# Editing a minibinder against a Telmatospirillum pentapeptide repeat protein

The target is a pentapeptide repeat-containing protein from Telmatospirillum.

Target sequence: MFRLSGLASALEHMADFQTFSCAIVEDVVMPAKPLPDMSDATLIRCDLTAASMPEDLGNALFVDCRMSGLSFKGANIFNTRFIRCDLSGCRFVGCDLSAAQFEDCRLDDEAFQDSDIDTIEIIRSGATIAA

Starting minibinder: MSQELEWEVWREINEIVLRHLKEFMEEVDENPGMSEEEVDEAFLKQFEKMEEEVSKVAEKFGVEEELAFRMMRSGIYLHVYLNFPN

Predicted structure:
């Protein structure tokens, strides 16, 4: 629709816009396209399963989000918290997981395969998390 | 800054953003023959108004303008991202 197309055209010429940094996003089903960097962002009750994850998630907070099947290849996940998220089928390959926290999350046994997990916190999380 | 304060600042800034984006989109819809340059100018007019209002929100809550303007830009992009899935 040209109405929305006009806004998109205007924003293509503005260098600092392609980010969700510091946004607080609630109750959104994300479209099937790459998410922008989300450092310091908060997402609550969002469905991200159709999207693909960005490289920068540092200091982000995800609460009650559907994130099954996503790949976090090479992402900055420093100090990022996931609370009550469905992360089944997710893989954290080559990520900076320093100080990341997973609380009450569904996580497959393979989620952290070949990952450095020395500083992550995993609380009541696993493949068979009861509701 | 506490999470409750940050949430309230975001809520006010996002309301400002959505209102001015609506005004911009209505202007573009009402003028289908606008050149690309005219569309850019219409957006920049609304953007300047957003900046003025967002600056007042920053002052109201005692937060740094840099943070408030970052929230503003992310709010704009969030709307674009959600309405242009391809």
């Amino acid at each position: 629709m040209f109405r929305l197309s006009g806004l998109a055209s205007a924003l293509e010429h503005m260098a600092d816009f392609q980010t969700f940094s510091c946004a607080i996003v609630e109750d959104v089903v994300m479209p099937a396209k790459p998410l922008p960097d989300m450092s310091d962002a908060t997402l609550i009750r969002c469905d991200l399963t159709a999207a693909s994850m960005p490289e920068d998630l540092g200091n982000a907070l995800f609460v009650d989000c559907r994130m099954s099947g996503l790949s976090f290849k090479g992402a900055n996940i420093f100090n990022t918290r996931f609370i009550r998220c469905d992360l089944s089928g997710c893989r954290f390959v080559g990520c900076d997981l320093s100080a990341a926290q997973f609380e009450d999350c569904r996580l497959d046994d393979e989620a952290f395969q070949d990952s450095d997990i020395d500083t992550i916190e995993i609380i009541r999380s696993g493949a068979t998390i009861a509701a | 800054m506490s999470q409750e304060l940050e949430w309230e600042v975001w809520r006010e800034i996002n309301e400002i953003v959505l209102r001015h984006l609506k005004e911009f989109m209505e202007e573009v819809d009402e003028n289908p023959g606008m050149s690309e340059e005219e569309v850019d100018e219409a957006f920049l007019k609304q953007f300047e108004k957003m900046e003025e209002e967002v600056s007042k929100v920053a002052e109201k809550f005692g937060v740094e303008e840099e943070l408030a303007f970052r929230m503003m830009r992310s709010g704009i992009y969030l709307h674009v991202y959600l309405n242009f899935p391809n």

Every structure and binding effect described here is a computational prediction, not a measurement.

## 1. p.Asp40Gly and p.Ile76Glu

What do p.Asp40Gly and p.Ile76Glu do to the starting binder's engagement with the target?

Result: Much weaker engagement is predicted. The mutant cannot be placed reliably on the target. Binder Ile76, in helix 3, originally rests against target Leu11 and Phe17, a greasy patch that probably suits a charged glutamate poorly. Binder Asp40 only grazes the target, but glycine there could loosen helix 2. The starting design remains the current lead.

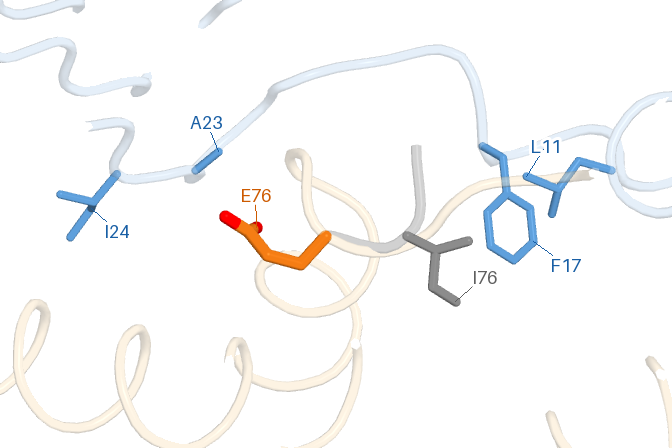
p.Ile76Glu laid onto the starting pose, with the old side chain gray, the new one orange, and target residues including Leu11 and Phe17 blue. Each close-up shows one of several predicted models, with close polar atoms joined by dashes; the text counts only contacts that most of the models share.

## 2. p.Asp29Ser and p.Leu82Glu

Is a mutant with p.Asp29Ser and p.Leu82Glu likely to gain or lose affinity?

Result: It is predicted to lose affinity. Binder residue 82 still meets target Val28, but now offers a carboxylate to a hydrocarbon side chain, a plausible cost. In helix 1, binder residue 29 also gives up a faint contact with target Arg3.

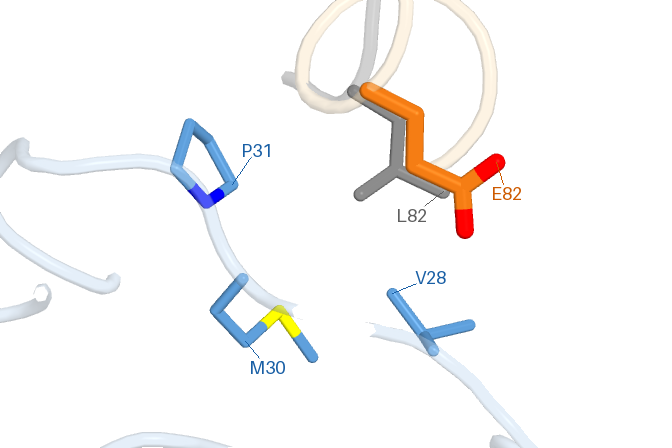
p.Leu82Glu beside target Val28, Met30 and Pro31.

## 3. p.Glu6Leu and p.Tyr77Arg

If we introduce p.Glu6Leu and p.Tyr77Arg, should the binder improve?

Result: No, expect a decline. Binder Leu6 sits more firmly against target Ile24 than glutamate does. In helix 3, however, binder Arg77 keeps target Phe17 and Phe20 while losing Gln18, Thr19 and Pro36. A flat aromatic ring probably fills this loop surface better than a flexible, charged chain.

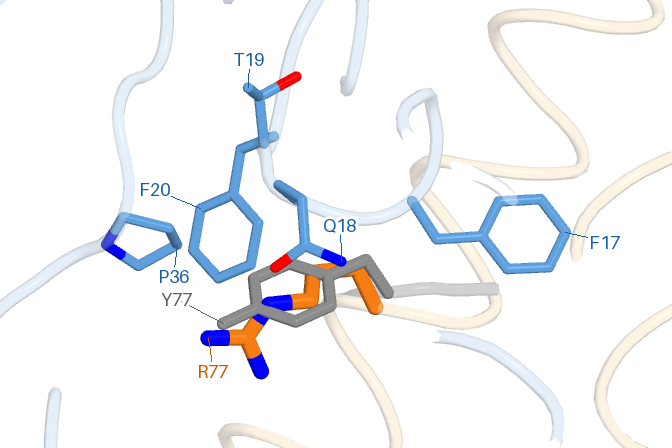
p.Tyr77Arg with target Phe17 through Phe20 and Pro36.

## 4. p.Trp7Met and p.Asn86Ser

How do p.Trp7Met and p.Asn86Ser affect target engagement?

Result: Stronger engagement is predicted, and this mutant becomes the current lead. Binder Met7, in helix 1, keeps the hydrophobic contacts with target strand residues Ile24 and Ile44 but leaves target Glu26, which now forms a salt bridge with binder Arg11. Removing the bulky ring may make room for that pair. The binder's terminal Ser86 brushes target Lys33 and could also contribute.

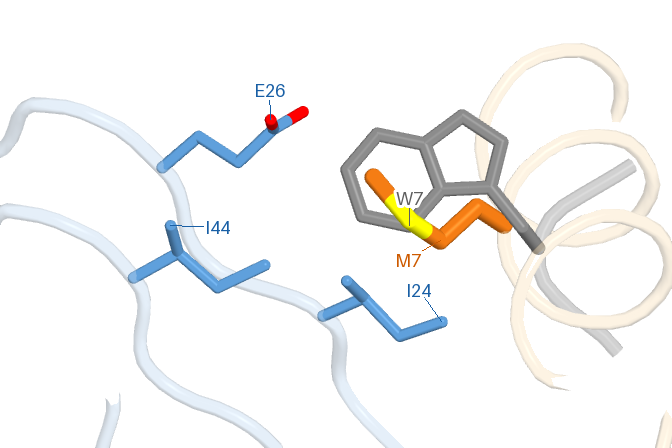
p.Trp7Met with target Ile24, Glu26 and Ile44.

## 5. p.Met25Glu, p.Ser74Gln and p.Tyr81Val

Should affinity rise or fall with p.Met25Glu, p.Ser74Gln and p.Tyr81Val?

Result: Predicted affinity falls sharply. No trustworthy binding arrangement emerges, so only the old contacts offer clues. Binder Met25 lies against target Leu4, and binder Ser74 hydrogen-bonds to the backbone of target Thr19 and Ser21. Binder Tyr81 nestles between target Phe20 and the loop from Pro31 to Pro36. All these interactions are put at risk together.

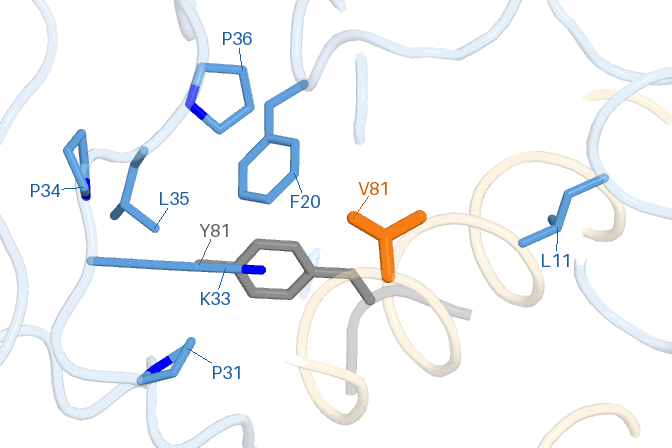
p.Tyr81Val near target Phe20, Pro31 and Lys33 through Pro36.

## 6. p.Glu6Arg, p.Met25Ser and p.His79Ala

Should we expect a better binder from p.Glu6Arg, p.Met25Ser and p.His79Ala?

Result: Yes, improvement is expected, and all three edits join the current lead. Binder Arg6 hydrogen-bonds to the backbone of target Asp40, whereas glutamate only skims target Ile24. Binder Ser25 trades a nonpolar contact with target Leu4 for a hydrogen bond to the backbone of target Arg3. Binder Ala79 lightly meets target Leu4, and binder Gln3 gains a hydrogen bond to target Thr42. The added polar contacts may together explain the gain.

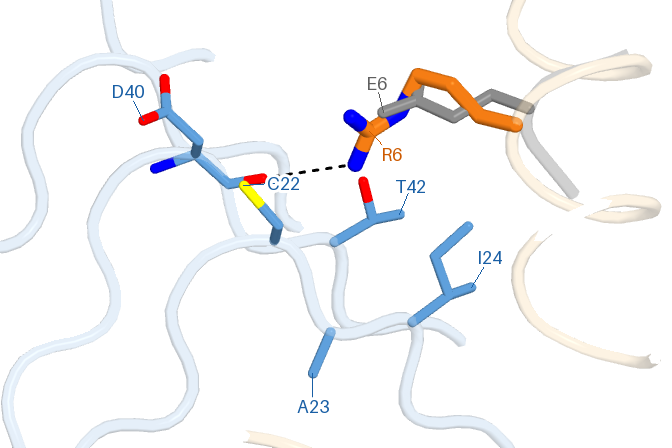
p.Glu6Arg near target Ile24, Asp40 and Thr42.

## 7. p.Trp10Tyr and p.Ser86Asn

What happens to engagement with p.Trp10Tyr and p.Ser86Asn?

Result: Modelled engagement weakens. Binder Tyr10 still covers target Ala23 and Ile24, but loses the hydrogen bond to the Ile24 backbone. Tryptophan's ring NH probably sits where tyrosine's hydroxyl cannot. Restoring binder Asn86 increases contact with target Lys33, although its separate effect is unknown.

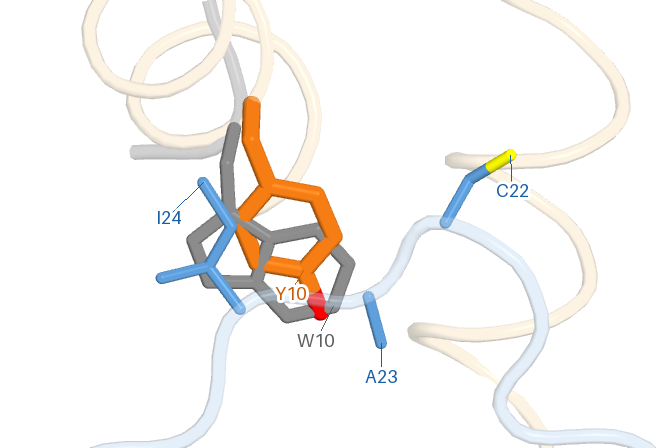
p.Trp10Tyr with target Cys22, Ala23 and Ile24.

## 8. p.Arg6Glu and p.Leu78Met

Does the binder stand to gain or lose affinity with p.Arg6Glu and p.Leu78Met?

Result: A loss is predicted. Returning binder residue 6 to glutamate removes the hydrogen bond to the target Asp40 backbone, and binder Gln3 loses its bond to target Thr42. Binder Met78 keeps leucine's partners, target Phe20 and Val25. The lost bonds are the more visible explanation, though a more flexible methionine could also carry a cost.

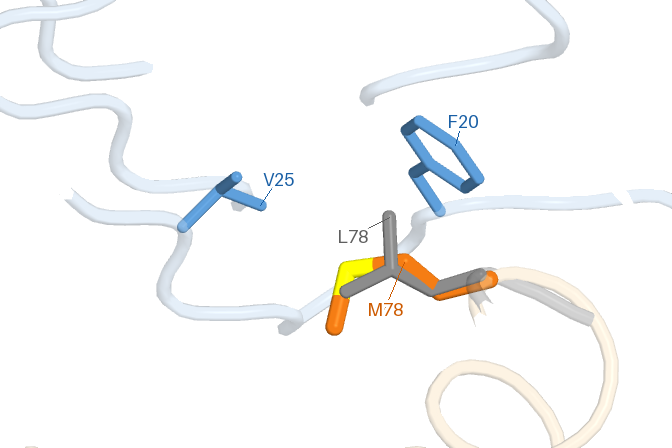
p.Leu78Met with target Phe20 and Val25.

## 9. p.Lys22Val and p.Ser74Gln

Would p.Lys22Val and p.Ser74Gln improve the binder?

Result: No, expect a steep decline. Binder Gln74 still bonds to the target Ser21 backbone but loses target Thr19 and Phe20. Farther away, binder Leu21 and Phe24 lose target Leu7. Glutamine may be too long for a spot where helix 3 runs close to the target loop. Binder residue 22 loses only a marginal contact with target Phe2.

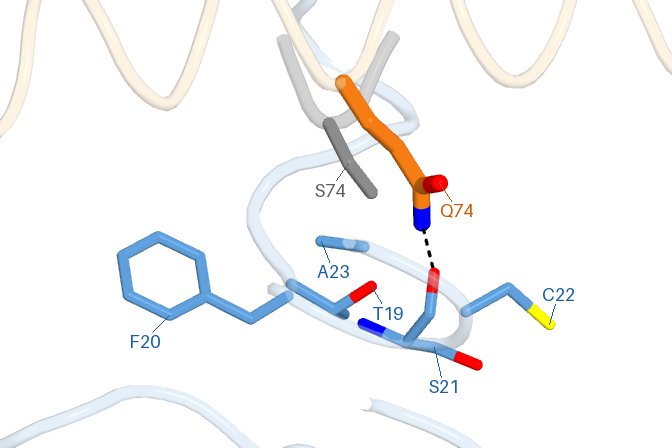
p.Ser74Gln beside target Thr19 through Ala23.

## 10. p.Arg70Lys and p.Arg73Leu

What consequence do p.Arg70Lys and p.Arg73Leu have for engagement?

Result: Essentially no change is predicted, so the current lead stays. In helix 3, binder Lys70 lies against target Ser21 and Cys22, without arginine's hydrogen bond to Ser21 or its salt bridge to target Asp40. Binder Leu73 retains target Phe17. Those polar links appear dispensable, perhaps because water competes for them.

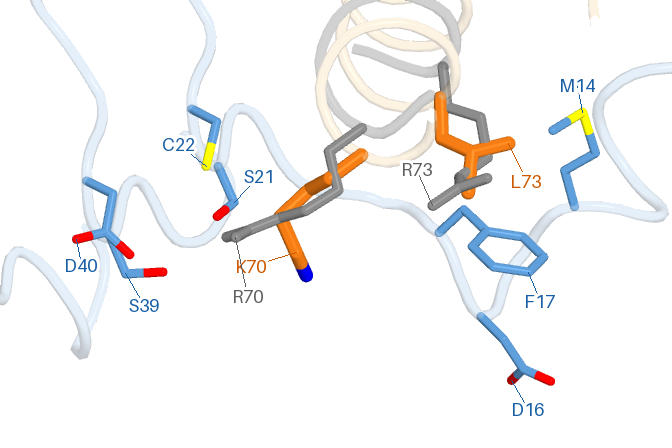
p.Arg70Lys and p.Arg73Leu near target Phe17, Ser21, Cys22 and Asp40.

## 11. p.Arg70Gln and p.Phe84Met

Is affinity likely to go up or down with p.Arg70Gln and p.Phe84Met?

Result: Computed affinity goes up, and both edits enter the current lead. Binder Gln70 rests on target Ser21 and Cys22, giving up arginine's hydrogen bond and salt bridge. In the binder's tail, Met84 contacts target Leu11 in place of Leu4 and keeps its backbone hydrogen bond to target Lys33. Methionine may fit the target's helix better, but binder Phe47, Ile76 and Tyr77 all lose target Phe17, so the contacts do not clearly explain the gain.

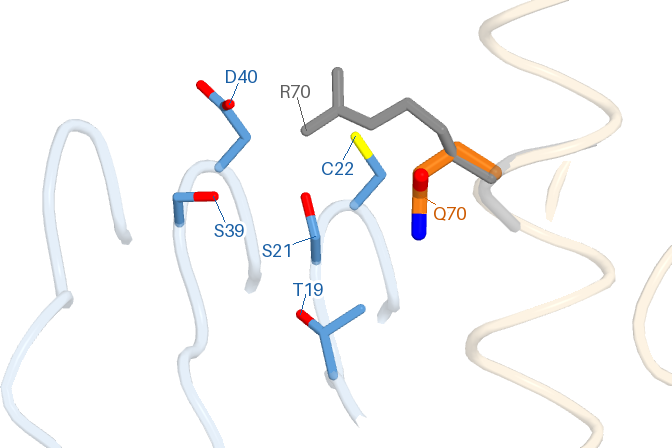
p.Arg70Gln near target Ser21, Cys22 and Asp40.

## 12. p.Gln3Leu, p.Glu23Lys and p.Val39Ile

If we make p.Gln3Leu, p.Glu23Lys and p.Val39Ile, should the binder get better?

Result: No, expect no meaningful change, and the edits are not kept. Binder Leu3, like glutamine, only skims target Thr42 and Leu61, while binder residue 23 makes no lasting target contact. Binder Ile39 sits closer to target Gly6, and binder Arg6 switches its hydrogen bond from target Asp40 to Thr42. These look like small trades at the rim.

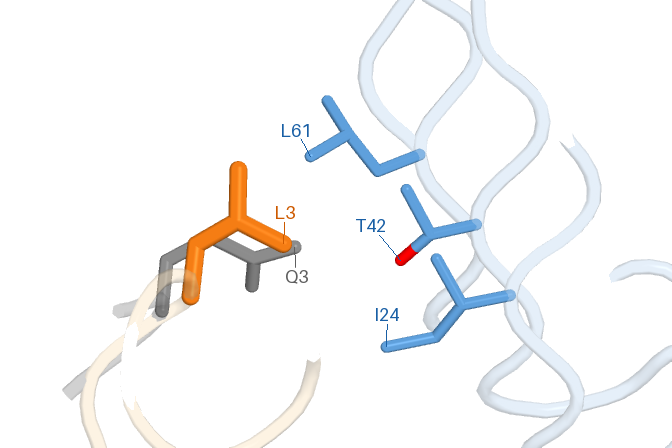
p.Gln3Leu with target Ile24, Thr42 and Leu61.

## 13. p.Val39Ile and p.Val80His

How does engagement respond to p.Val39Ile and p.Val80His?

Result: Predicted engagement is about the same, and the current lead stands. Binder His80 keeps target Leu7 and Leu11 and adds Ala8, while binder Ile39 again meets target Gly6. There seems to be room for larger side chains along this target helix, but little reward for filling it.

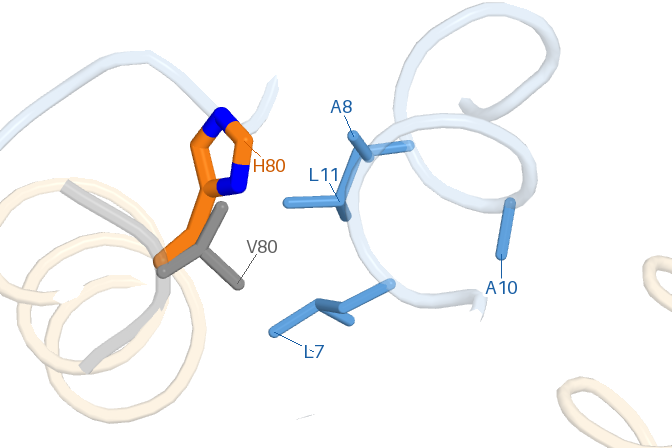
p.Val80His with target Leu7, Ala8, Ala10 and Leu11.

## 14. p.Asp29Tyr, p.Tyr81Asp and p.Asn83Tyr

Would a mutant carrying p.Asp29Tyr, p.Tyr81Asp and p.Asn83Tyr gain or lose affinity?

Result: A large loss is predicted. Binder Asp81 forms a salt bridge with target Lys33, but tyrosine's broad packing and its hydrogen bonds disappear. A charge pair is probably a poor substitute for a ring seated among prolines. Binder Tyr29 also loosens the contact with target Arg3, and binder Tyr83 loses target Phe2.

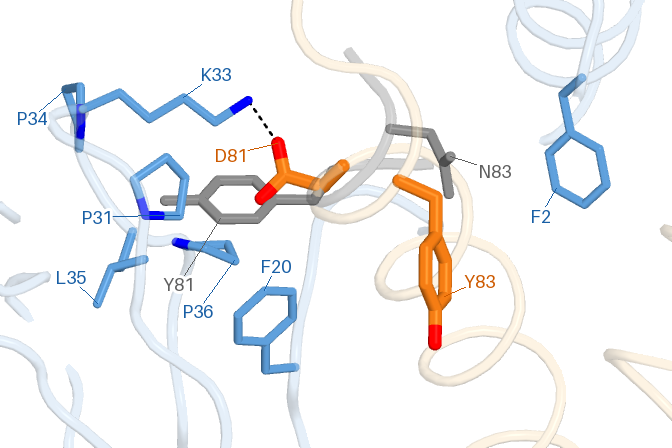
p.Tyr81Asp and p.Asn83Tyr with target Phe2, Phe20, Pro31 and Lys33 through Pro36.

## 15. p.Gln3Leu and p.Val80His

Can we expect improvement from pairing p.Gln3Leu with p.Val80His?

Result: No, expect little change, and neither edit is carried forward. Binder His80 again adds target Ala8, and binder Leu3 remains peripheral. Binder Phe47 and Ile76 regain target Phe17, but binder Arg6 loses its bond to target Asp40, and binder Glu36 approaches the similarly charged target Glu12. The gains and costs may cancel.

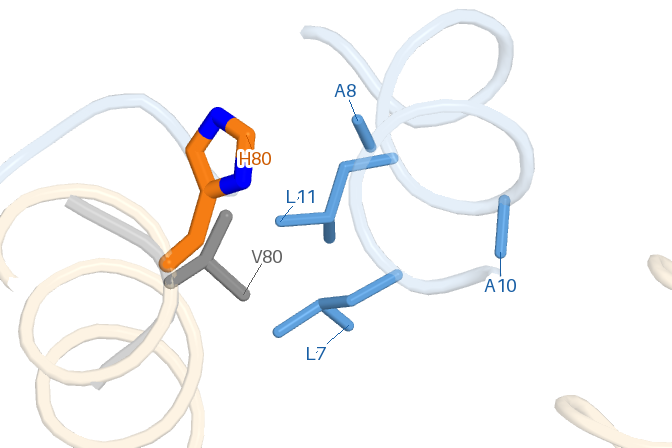
p.Val80His in this pairing, beside target Leu7, Ala8, Ala10 and Leu11.

## 16. p.Lys22Phe, p.Tyr81His and p.Pro85Met

What do p.Lys22Phe, p.Tyr81His and p.Pro85Met mean for engagement?

Result: Far weaker engagement is predicted. The binder shifts on the target, and its His81 meets target Ala8 instead of the pocket around Phe20 and Pro36. A smaller, more polar ring seems unable to hold that site. Binder Phe22 and Met85 also lose their predecessors' light contacts with target Phe2 and Lys33, respectively.

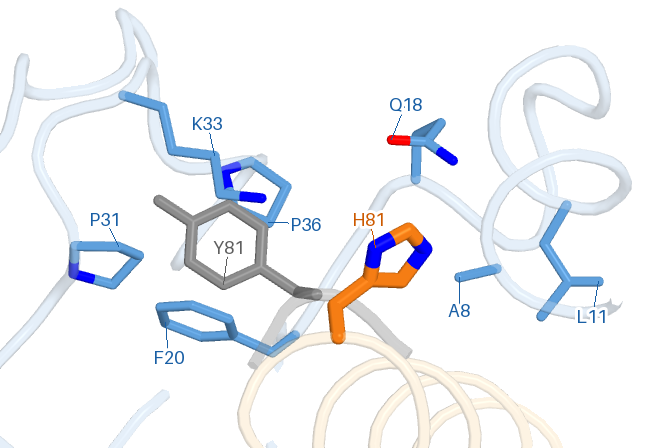
p.Tyr81His with target residues including Ala8, Phe20, Lys33 and Pro36.

## 17. p.Asp40Phe and p.Ser74Gly

Which way should affinity move with p.Asp40Phe and p.Ser74Gly?

Result: Modelled affinity drops steeply. Binder Phe40 removes a negative charge near target Glu12 and settles against target Ala10 and His13, which looks favorable. Binder Gly74, however, has no hydroxyl to bond with the backbone of target Thr19 and Ser21, and it loses target Phe20. That loss, perhaps with glycine's tendency to destabilize helices, is the likelier cause.

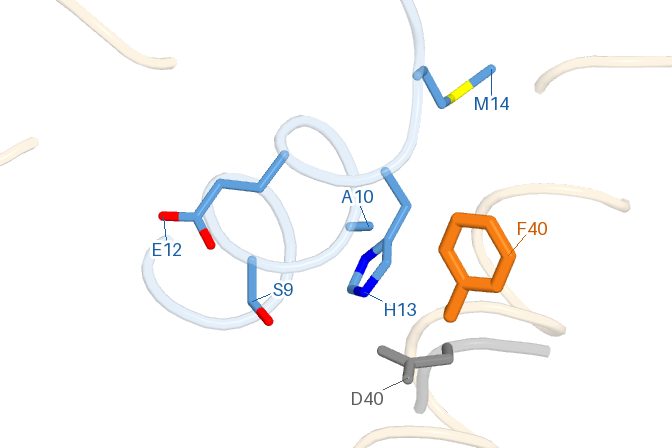
p.Asp40Phe near target Ala10, Glu12 and His13.

## 18. p.Trp10Leu and p.Tyr77Asn

Should p.Trp10Leu and p.Tyr77Asn give a better binder?

Result: No, a large decline is expected. Binder Leu10 contacts target Glu26, abandoning target Ala23, Ile24 and the backbone hydrogen bond. Binder Asn77 touches target Phe17 and Phe20 and bonds to the Thr19 backbone, but loses Gln18 and Pro36. As with mutants 3 and 7, the original rings seem hard to replace.

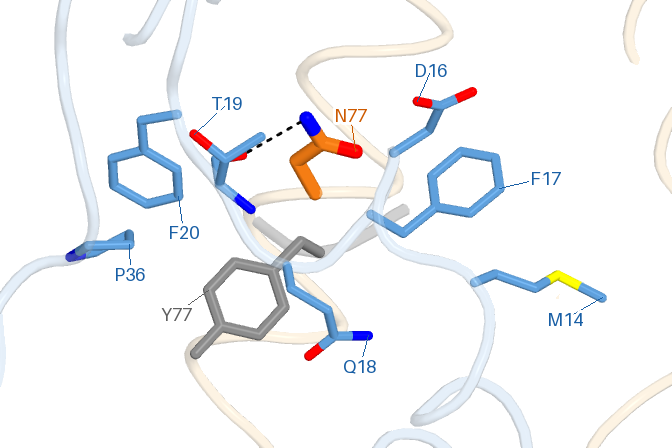
p.Tyr77Asn near target Phe17 through Phe20 and Pro36.

## 19. p.Gln3Arg, p.Ser74Thr and p.Tyr81Trp

What effect do p.Gln3Arg, p.Ser74Thr and p.Tyr81Trp have on engagement?

Result: Predicted engagement is much weaker. Binder Thr74 and Trp81 both stay in contact with the target, yet neither side chain reproduces the original hydrogen bonds to its backbone. Threonine's extra methyl may misalign the hydroxyl, and tryptophan has no hydroxyl at all. Binder Arg3 bonds to target Thr42 and leans on target Leu61, without rescuing the mutant.

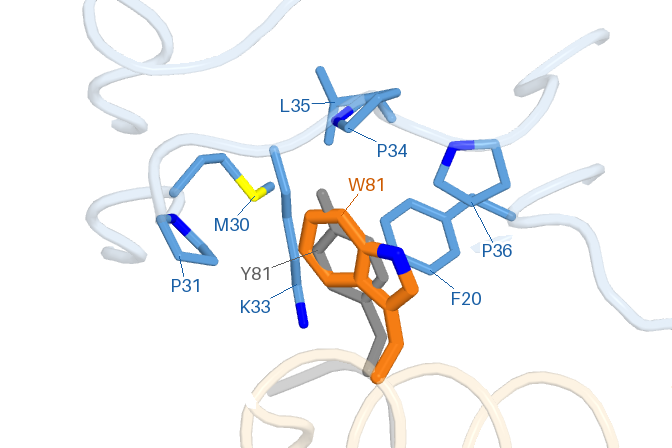
p.Tyr81Trp with target Phe20, Met30, Pro31 and Lys33 through Pro36.

## The best design

Mutant 11 is the overall best, predicted to bind far better than the start. It carries p.Glu6Arg, p.Trp7Met, p.Met25Ser, p.Arg70Gln, p.His79Ala, p.Phe84Met and p.Asn86Ser, and its interface is modelled with confidence.

Final sequence: MSQELRMEVWREINEIVLRHLKEFSEEVDENPGMSEEEVDEAFLKQFEKMEEEVSKVAEKFGVEEELAFQMMRSGIYLAVYLNMPS

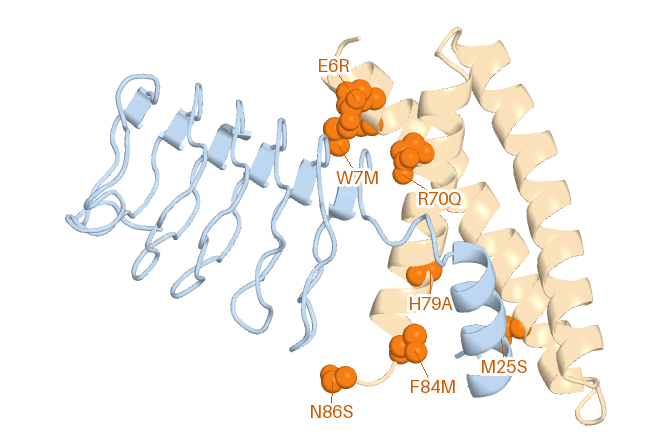
The final complex, with the target pale blue, the binder pale orange and side chains that differ from the start as orange spheres.

## What this target wants from a binder

Every mutant combines edits, so preferences at single positions are inferences. Above all, the predictions favor Ser74 and Tyr81 in binder helix 3. The small serine bonds to the backbone of target Thr19 and Ser21, while the tyrosine fills a proline-rich pocket and bonds to the backbone of target Lys33 and Pro34. Every mutant that alters either fares far worse, even when the swap looks conservative.

Around them, the predictions favor an aromatic binder Tyr77 and nonpolar side chains at binder positions 76, 78 and 82. On binder helix 1, they favor Trp10 and Met7 against the target strand at Ile24, with Arg6 reaching the target Asp40 backbone and Arg11 pairing with target Glu26. Binder positions 3, 39, 70, 73 and 80 appear more forgiving, and Gln70 with Met84 is favored as a pair.

The predictions argue against acidic residues on the binder's hydrophobic face, against replacing its rings at 10, 77 and 81, and against giving up hydrogen bonds to the target backbone for extra bulk or a salt bridge.